Side-chain replacements in a nanobody designed against a thioesterase domain

The target was a bacterial thioesterase domain-containing protein, with the sequence: MKKFDVRFYRERVNTFPFVKLMGMRLLSAEGGKSVMACRIRPILRNSFGTLHGGVMGALVDMSVATAIRSVMPLSSRMTTVEYKVNFLKPVFSGTVTAYGTVQRLGSTIASGTVEIRNGEGEVVAFGSGTFYLYETEGAEGSPGIPGILSGKTGTKGGGRKRK

The starting nanobody, numbered sequentially like the target, was: EVQLVESGGGLVQPGGSLTLSCAASGFTFSTALMAWYRQAPGKKRELVAGVSSGGSTFYMDSVKGRFTISRDNAKNSVYLQMNSLRAEDTAVYYCAAFQIIDIYNIDAYWGQGTLVTVSS

In silico complex, binder last:
């Protein structure tokens, strides 16, 4: 699970269309920490010529999520409840790098923080994210059909079902 | 409907060999991480070996050099060649598939298991 999962996860994440669309690349996700880069292409700029705040928001969300994913059980799922971005300095070009850190991994709620730096190492934004955690159904689960949380996968008393 | 069907388990002498097979259906096999897990009586299920969609493999330390995982995307199948079997390899072996669907979530599928018993 440990090392193999990290390398496979990173390789797959970097092939997803949204990650490519945003010009993002996961560099590492291990031990509740993540490093994610975003290359600033002209299409990602706002009307002021700086990196669009929405791209920064996506970077915050995904950097915290990948940090949390690195310490979650494989069967557990998450969804974003909220994230917040504080913009400190405009970024015109080059690459920004987000450093995500898990701050809490509870049974139902996980949260983390992120610091975003420019190519010169200056902090240009920081943020946080909060995620809801839930379990999928065990062998009963189908792809793409979210399970309803009902006591966890692998419950000892099949109390919820008669199957 | 996702199905993972294991076969090839059985009784074998120490030092012997077995090949486990897992036939998969109901999902895009070529993009999934395929793995074999095992669970001995009274122990937790543990990862034995895995193979990524790109062909990279992983093995737990105690089976390195003895077990070989492989996949055949044309047949939607994954295999575990087990050589130099020892008593401690006795377990129910489970085929598993993991589909990373986005950065947030992974779908996991499990077979019903096939028993491997290594005994004199």
């Amino acid at each position: 699970m440990k090392k193999f999962d990290v390398r496979f996860y990173r390789e797959r994440v970097n092939t997803f269309p949204f990650v490519k669309l945003m010009g993002m690349r996961l560099l590492s996700a291990e031990g509740g920490k993540s490093v994610m880069a975003c290359r600033i292409r002209p299409i990602l700029r706002n009307s002021f010529g700086t990196l669009h705040g929405g791209v920064m928001g996506a970077l915050v969300d995904m950097s915290v999520a990948t940090a949390i994913r690195s310490v979650m059980p494989l069967s557990s799922r998450m969804t974003t409840v909220e994230y917040k971005v504080n913009f400190l300095k405009p970024v015109f070009s080059g690459t920004v790098t987000a450093y995500g850190t898990v701050q809490r991994l509870g049974s139902t709620i996980a949260s983390g923080t992120v610091e975003i730096r420019n190519g010169e190492g200056e902090v240009v934004a920081f943020g946080s994210g909060t995620f809801y955690l839930y379990e999928t159904e065990g062998a009963e689960g189908s792809p793409g059909i979210p399970g309803i949380l009902s006591g966890k996968t692998g419950t000892k008393g099949g109390g919820r079902k008669r199957k | 409907e996702v199905q993972l069907v294991e076969s090839g388990g059985g009784l074998v002498q120490p030092g012997g060999s077995l090949t486990l097979s897992c036939a998969a259906s109901g999902f895009t096999f070529s993009t999934a991480l395929m793995a074999w897990y095992r669970q001995a009586p009274g122990k937790k299920r543990e990862l034995v070996a895995g193979v990524s969609s790109g062909g990279s493999t992983f093995y737990m330390d105690s089976v390195k050099g003895r077990f070989t995982i492989s996949r055949d995307n044309a047949k939607n199948s994954v295999y575990l060649q087990m050589n130099s079997l020892r008593a401690e390899d006795t377990a129910v072996y489970y085929c598993a598939a993991f589909q990373i669907i986005d950065i947030y979530n992974i779908d996991a599928y499990w077979g019903q298991g096939t028993l491997v018993t290594v005994s004199s």

All structures and binding effects described here came from computation, and none was measured.

The first variant combined I100->V, I101->E and I106->Q in the binder's CDR3. I100 had rested against target F8, Y9, R12 and F16, I101 had grazed target F16, and I106 had lain against target R69 and L74. Modelling these replacements suggested far poorer binding than that of the starting design, which was retained. No reliable pose emerged. Making two hydrophobic loop positions polar may have been costly, but the three effects could not be separated.

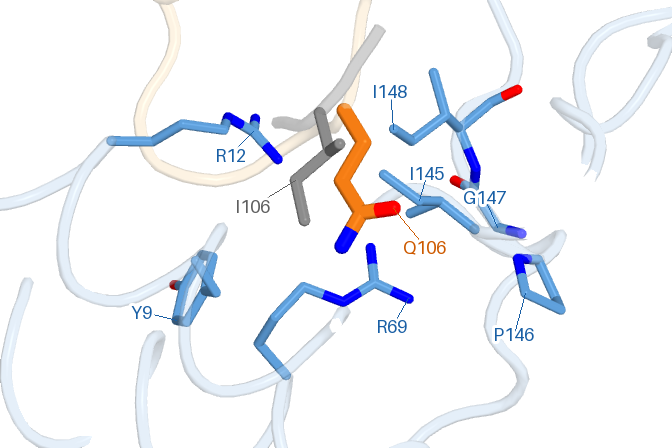
Binder I106->Q near target Y9, R12 and R69, with the old side chain in gray, the new one in orange and target residues in blue. Dashes in these pictures mark polar contacts in a single prediction; some don't hold up in repeat predictions, and the text doesn't count them.

The next variant carried L33->T in CDR1 with Y104->D and D107->W in CDR3. L33 had contacted target F4 and F8, Y104 had hydrogen-bonded to target D61 while lying against A65 and M78, and D107 had formed a salt bridge with target R77. Predicted affinity fell below that of the starting design. The complex could not be placed with confidence, although an aspartate at 104 might be repelled by target D61, and tryptophan cannot form a salt bridge.

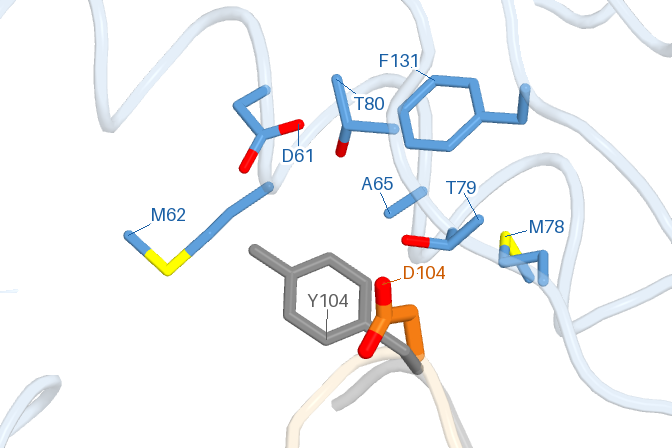
Binder Y104->D beside target D61, A65 and M78.

S56->M and T57->Y altered two CDR2 residues that had no consistent contact with the target. With both in the sequence, computed affinity was about unchanged, and neither was kept. M56 reached target R7 and F8, while Y57 stayed unengaged, so the added contact brought no evident net benefit.

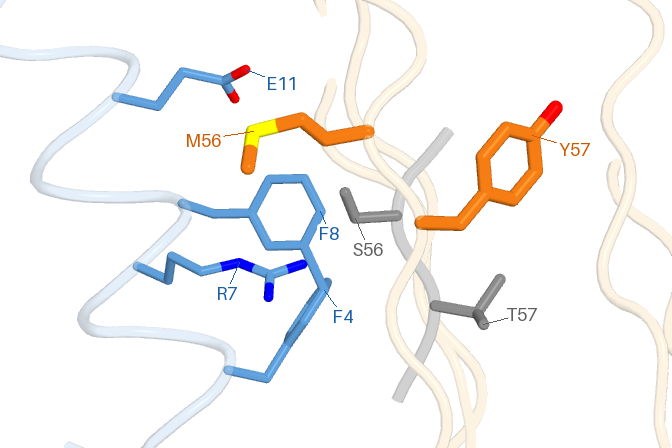
Binder S56->M and T57->Y with target F4, R7, F8 and E11.

Y104->H and N105->E changed the tyrosine bonded to target D61 and its neighbour, which had leaned on target R77 and hydrogen-bonded to the backbone of M78. This variant was predicted to be a far weaker binder than the starting design. Its binding geometry was uncertain, but the shorter histidine may have been unable to span the distance that tyrosine covered.

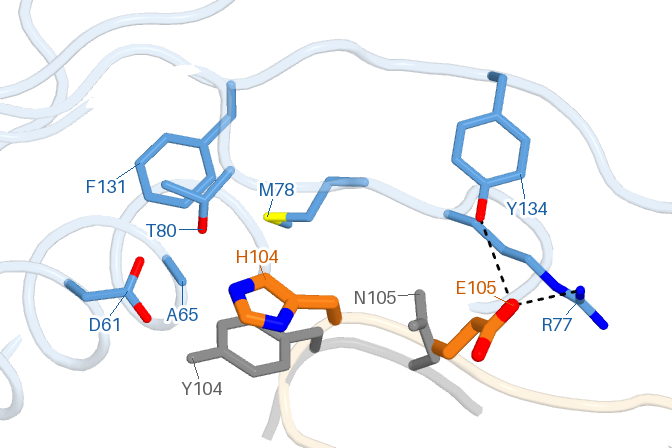
Binder Y104->H and N105->E near target D61, R77 and M78.

S52->H, at a CDR2 serine that had only brushed target F8, was combined with Y104->L and D107->W, at the partners of target D61 and R77. With these swapped in, the binder ended up far weaker in the prediction. No dependable contacts could be assigned. Leucine lacks the tyrosine hydroxyl and tryptophan lacks the aspartate charge, so two polar interactions were probably lost together.

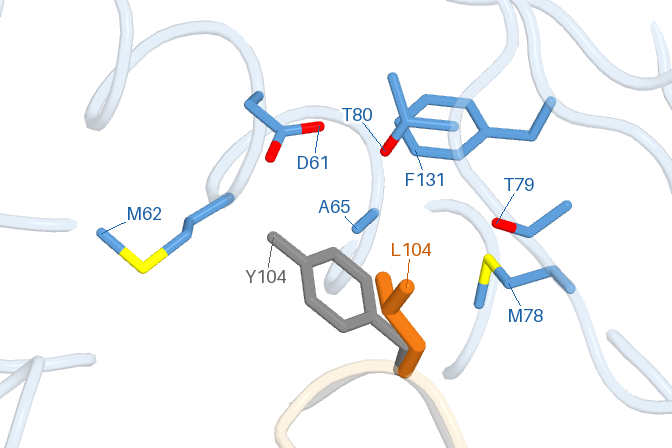
Binder Y104->L among target D61, A65, M78 and F131.

F98->Y, D102->S and I103->V all lay in CDR3. F98 had contacted target L74, D102 had skimmed target F16, and I103 had sat against target V13, M62 and T66, with a backbone hydrogen bond to Y9. Evaluating the variant suggested better binding, and it became the best design so far. In a shifted pose, Y98 kept its contact, S102 lightly touched target Y9 and F16, and V103 kept all its partners except T66. These contacts did not explain the gain, though removing a charge beside an aromatic surface may have helped.

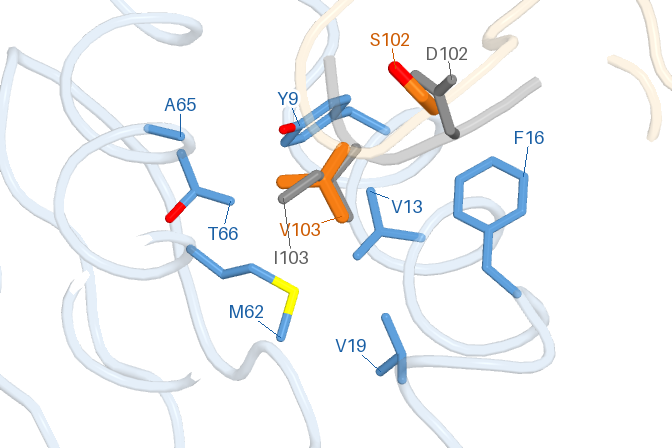
Binder I103->V and D102->S with target Y9, V13, F16 and M62.

On this new background, Y104->I was paired with A108->Q. Y104 had engaged target D61, A65 and M78, with a backbone hydrogen bond to R69, whereas A108 had no regular partner. Expected affinity sank far below that of the best design so far. The pose was unresolved, and a short, branched side chain was plausibly a poor substitute for the tyrosine's ring and hydroxyl.

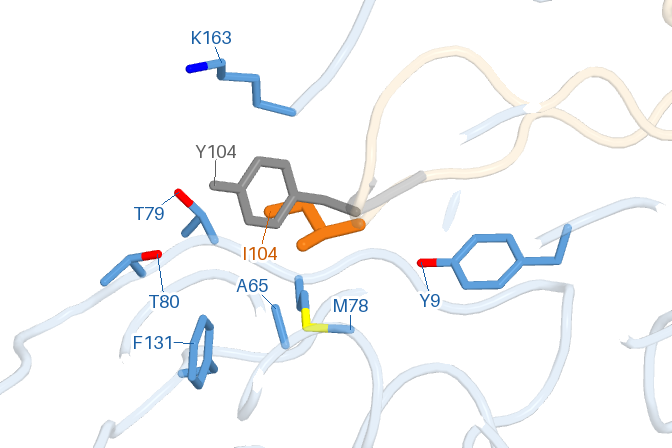
Binder Y104->I near target A65, M78 and F131.

A32->F in CDR1 came with N105->M and I106->W. A32 had grazed target F8, N105 had engaged target R77 and the M78 backbone, and I106 had rested on target R69. Once these were in the sequence, predicted affinity was lower. The pose moved, and W106 spread across target Y9, R69 and L74 with a backbone hydrogen bond to S76, while F32 found no partner. M105 lost the bond to target M78, and binder T31 left target R12. Despite further new contacts elsewhere, the bulkier residues may have forced a poorer overall fit.

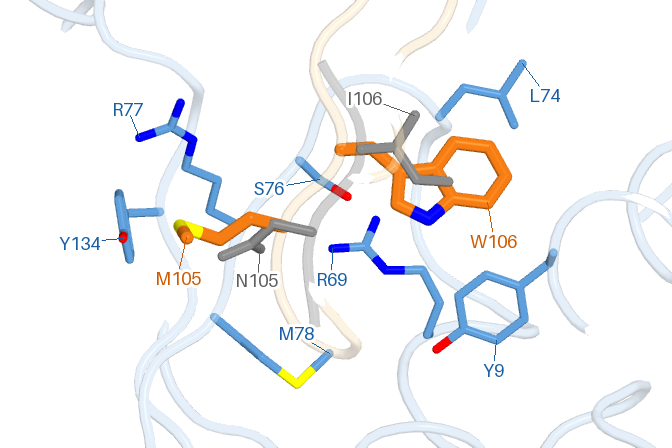
Binder I106->W and N105->M with target Y9, R69, L74 and R77.

Another variant joined I100->L, V103->Y and Y109->W. I100 had nestled among target F8, Y9, R12 and F16, V103 had met target V13 and M62, and Y109 had no stable contact. It was modelled as a weaker binder than the best design so far. L100 lost target F8 and Y9 while gaining V13, Y103 lost V13, and W109 only brushed target R162. Binder Y104 also lost its hold on target D61, suggesting that the altered shapes had displaced the loop.

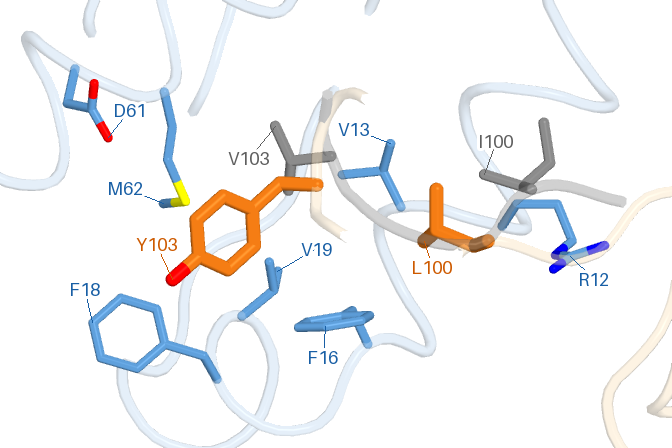
Binder V103->Y and I100->L near target V13, F16, D61 and M62.

Y104->E and Y109->E replaced the tyrosine bonded to target D61 and the unengaged tyrosine farther along CDR3. With both swapped in, the binder came out weaker in the calculation. E104 still touched target M78 but no longer A65, and E109 grazed target I145. The E104 carboxylate lay close to target D61, so repulsion had probably taken the place of a hydrogen bond.

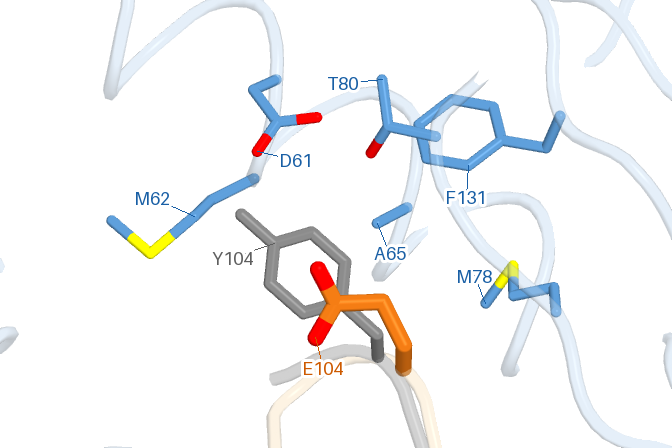
Binder Y104->E beside target D61, A65 and M78.

L33->A, Y98->F and I101->P were tried together. L33 had contacted target F8, Y98 had contacted target L74, and I101 had skirted target F16 and R77. Modelling them suggested far poorer binding, with no trustworthy pose. Proline may have distorted CDR3, and alanine offered less nonpolar surface, while F98 merely restored the starting residue.

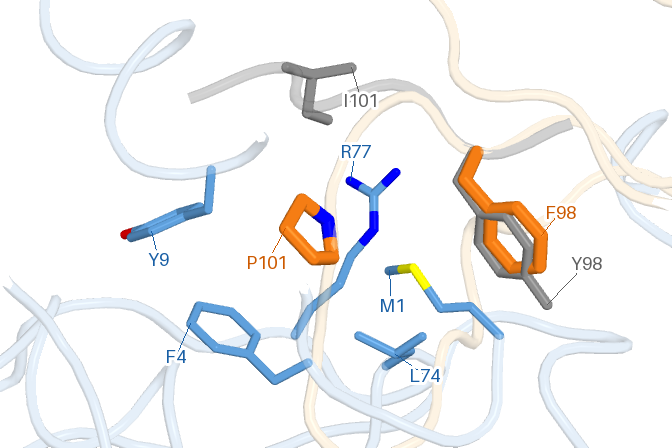
Binder I101->P and Y98->F, laid onto the earlier design's pose, with target Y9, L74 and R77.

Y98->G and D107->Y replaced the ring that lay on target L74 and the acid paired with target R77. Computed affinity dropped below that of the best design so far. G98 made no lasting contact, and binder I100 slipped off target F8. Y107 hydrogen-bonded to target R77 and touched I145, which apparently did not make up for the missing ring and charge pair.

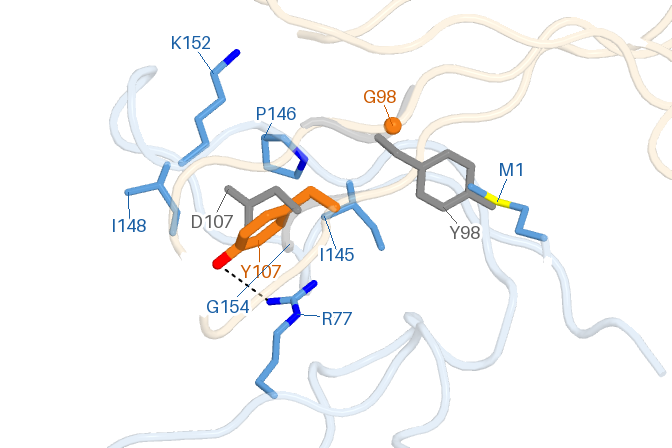
Binder D107->Y and Y98->G with target R77, I145 and P146.

L33->Y and I100->F enlarged two residues that had touched target F8, and D107->I accompanied them at the salt bridge to target R77. With all three in the sequence, expected affinity was lower. Y33 kept its contact and F100 met target F4, F8, Y9 and R69, but I107 scarcely reached target R77, and binder I106 left R69. The lost salt bridge and crowding by the larger rings were both possible causes.

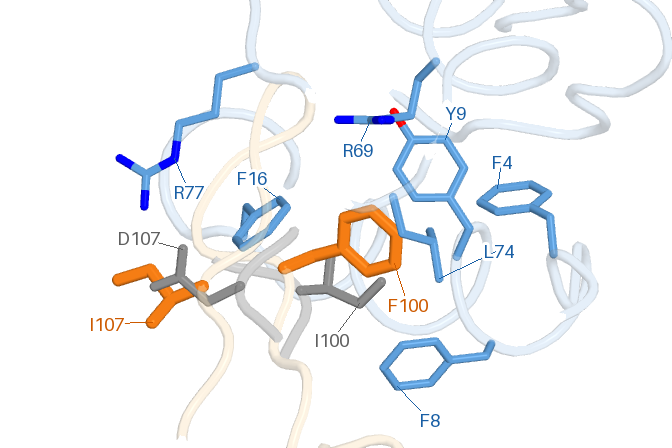
Binder I100->F and D107->I near target F8, Y9, R69 and R77.

I100->L and V103->W changed the residues facing the target's F8, Y9 and F16 cluster and its V13 and M62 surface, respectively. The variant was predicted to be a weaker binder than the best design so far. Its placement was unreliable, but tryptophan, like tyrosine before it, may have been too large for position 103.

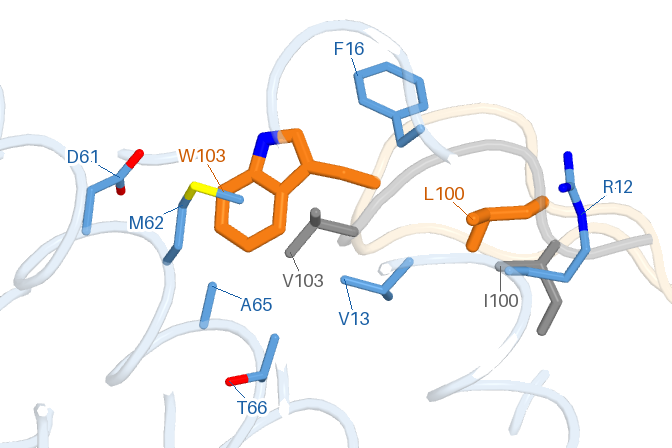
Binder V103->W and I100->L with target V13, F16, M62 and T66.

I100->V was then paired with N105->D. I100 had touched target F8, Y9, R12 and F16, and N105 had engaged target R77 and the M78 backbone. With these swapped in, the binder ended up stronger in the prediction and became the best design so far. The pose shifted, yet both new residues kept those contacts. Valine preserved isoleucine's branching close to the backbone, and aspartate may have complemented the charge of target R77, but neither replacement was tested alone.

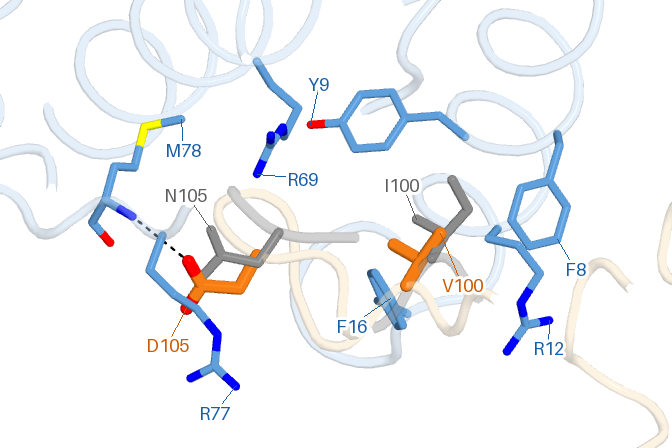
Binder I100->V and N105->D with target F8, Y9, R77 and M78.

T31->S, S56->N and S102->D followed. T31 in CDR1 had rested on target R12, S56 had by now formed a hydrogen bond to target R7, and S102 had brushed target Y9 and F16. Evaluating the variant suggested far poorer binding. S31 and N56 made only glancing contacts, while D102 touched the same residues as serine had. Looser packing on target R12 or the return of a charge beside the aromatic residues could have contributed.

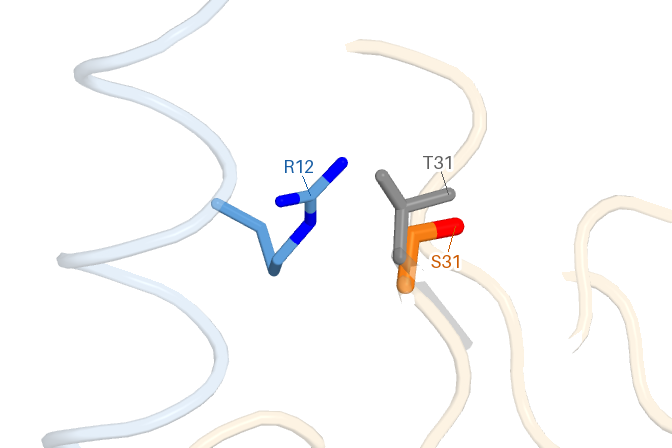
Binder T31->S beside target R12.

T31->S was also combined with T57->L and I101->E. T31 had lain against target R12, T57 had no regular partner, and I101 had grazed target F16. Predicted affinity sank far below that of the best design so far, and no pose was well supported. Both T31->S and I101->E had now appeared in two large predicted losses, which cast suspicion on each without isolating either.

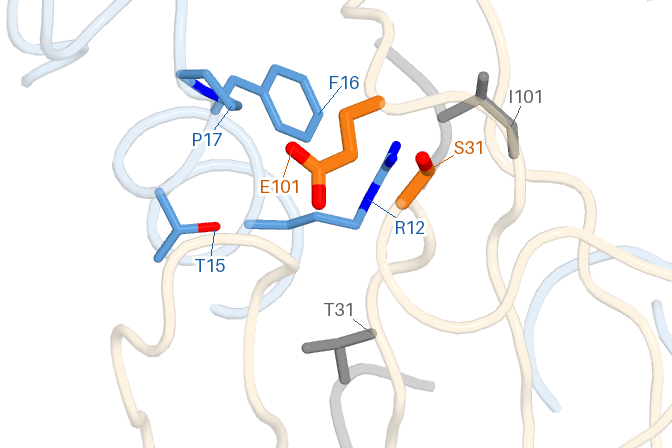
Binder I101->E and T31->S near target R12, T15 and F16.

S56->N, D105->R and A108->V made up the next variant. S56 had hydrogen-bonded to target R7, D105 had engaged target R77 and the M78 backbone, and A108 had skimmed target S75 and G154. Once these were in the sequence, computed affinity was higher, and all three were kept. N56 grazed target R7 and E11, V108 had no consistent contact, and R105 lay against target R77 despite their like charges, without the bond to M78. In the shifted pose, binder V103 gained target T66, while binder I106 lost L74. Arginine side chains can stack on one another, but the contacts gave no clear explanation for the gain.

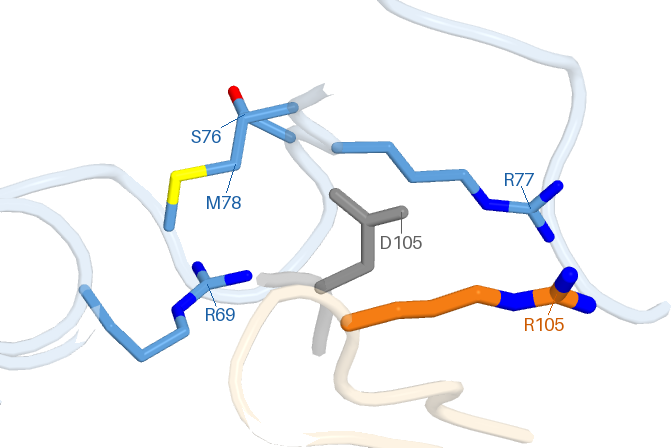
Binder D105->R with target R69, S76, R77 and M78.

This variant was the best overall, differing from the start by S56->N, F98->Y, I100->V, D102->S, I103->V, N105->R and A108->V. It was predicted to bind far better than the starting design, and its interface was modelled with moderate confidence. Its sequence was: EVQLVESGGGLVQPGGSLTLSCAASGFTFSTALMAWYRQAPGKKRELVAGVSSGGNTFYMDSVKGRFTISRDNAKNSVYLQMNSLRAEDTAVYYCAAYQVISVYRIDVYWGQGTLVTVSS

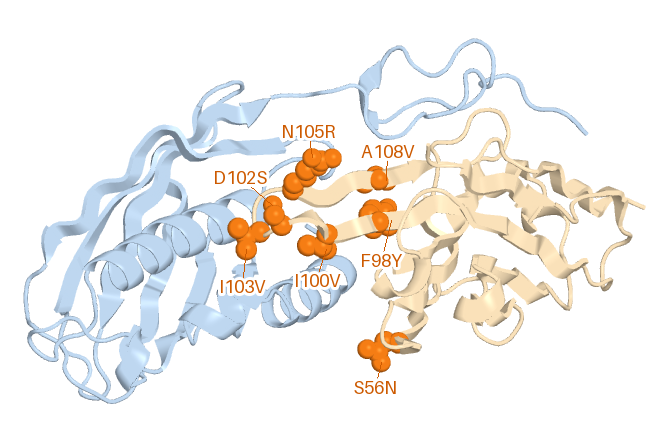
The whole final complex, with the target in pale blue, the binder in pale orange and side chains that differ from the start as orange spheres.

Because replacements always came in groups, the preferences at single positions remained inferences. The predictions favored an interface carried by CDR3, with a tyrosine at binder position 104 to hydrogen-bond to target D61 and lie against A65, M78 and F131, and an aspartate at 107 to pair with target R77. Every variant that changed either was predicted to bind less well. They also favored compact, branched hydrophobic residues at 100, against target F8, Y9, R12 and F16, and at 103, against target V13, M62 and T66. Binder T31, L33, Y98 and I106 supported these by contacting target R12, F8, L74 and R69, respectively, while position 105 accepted polar side chains of either charge. The predictions argued against acidic residues at binder positions 101, 102 and 104, and against bulky aromatic residues at 100, 103, 106 and 107, even where a larger ring reached more of the target.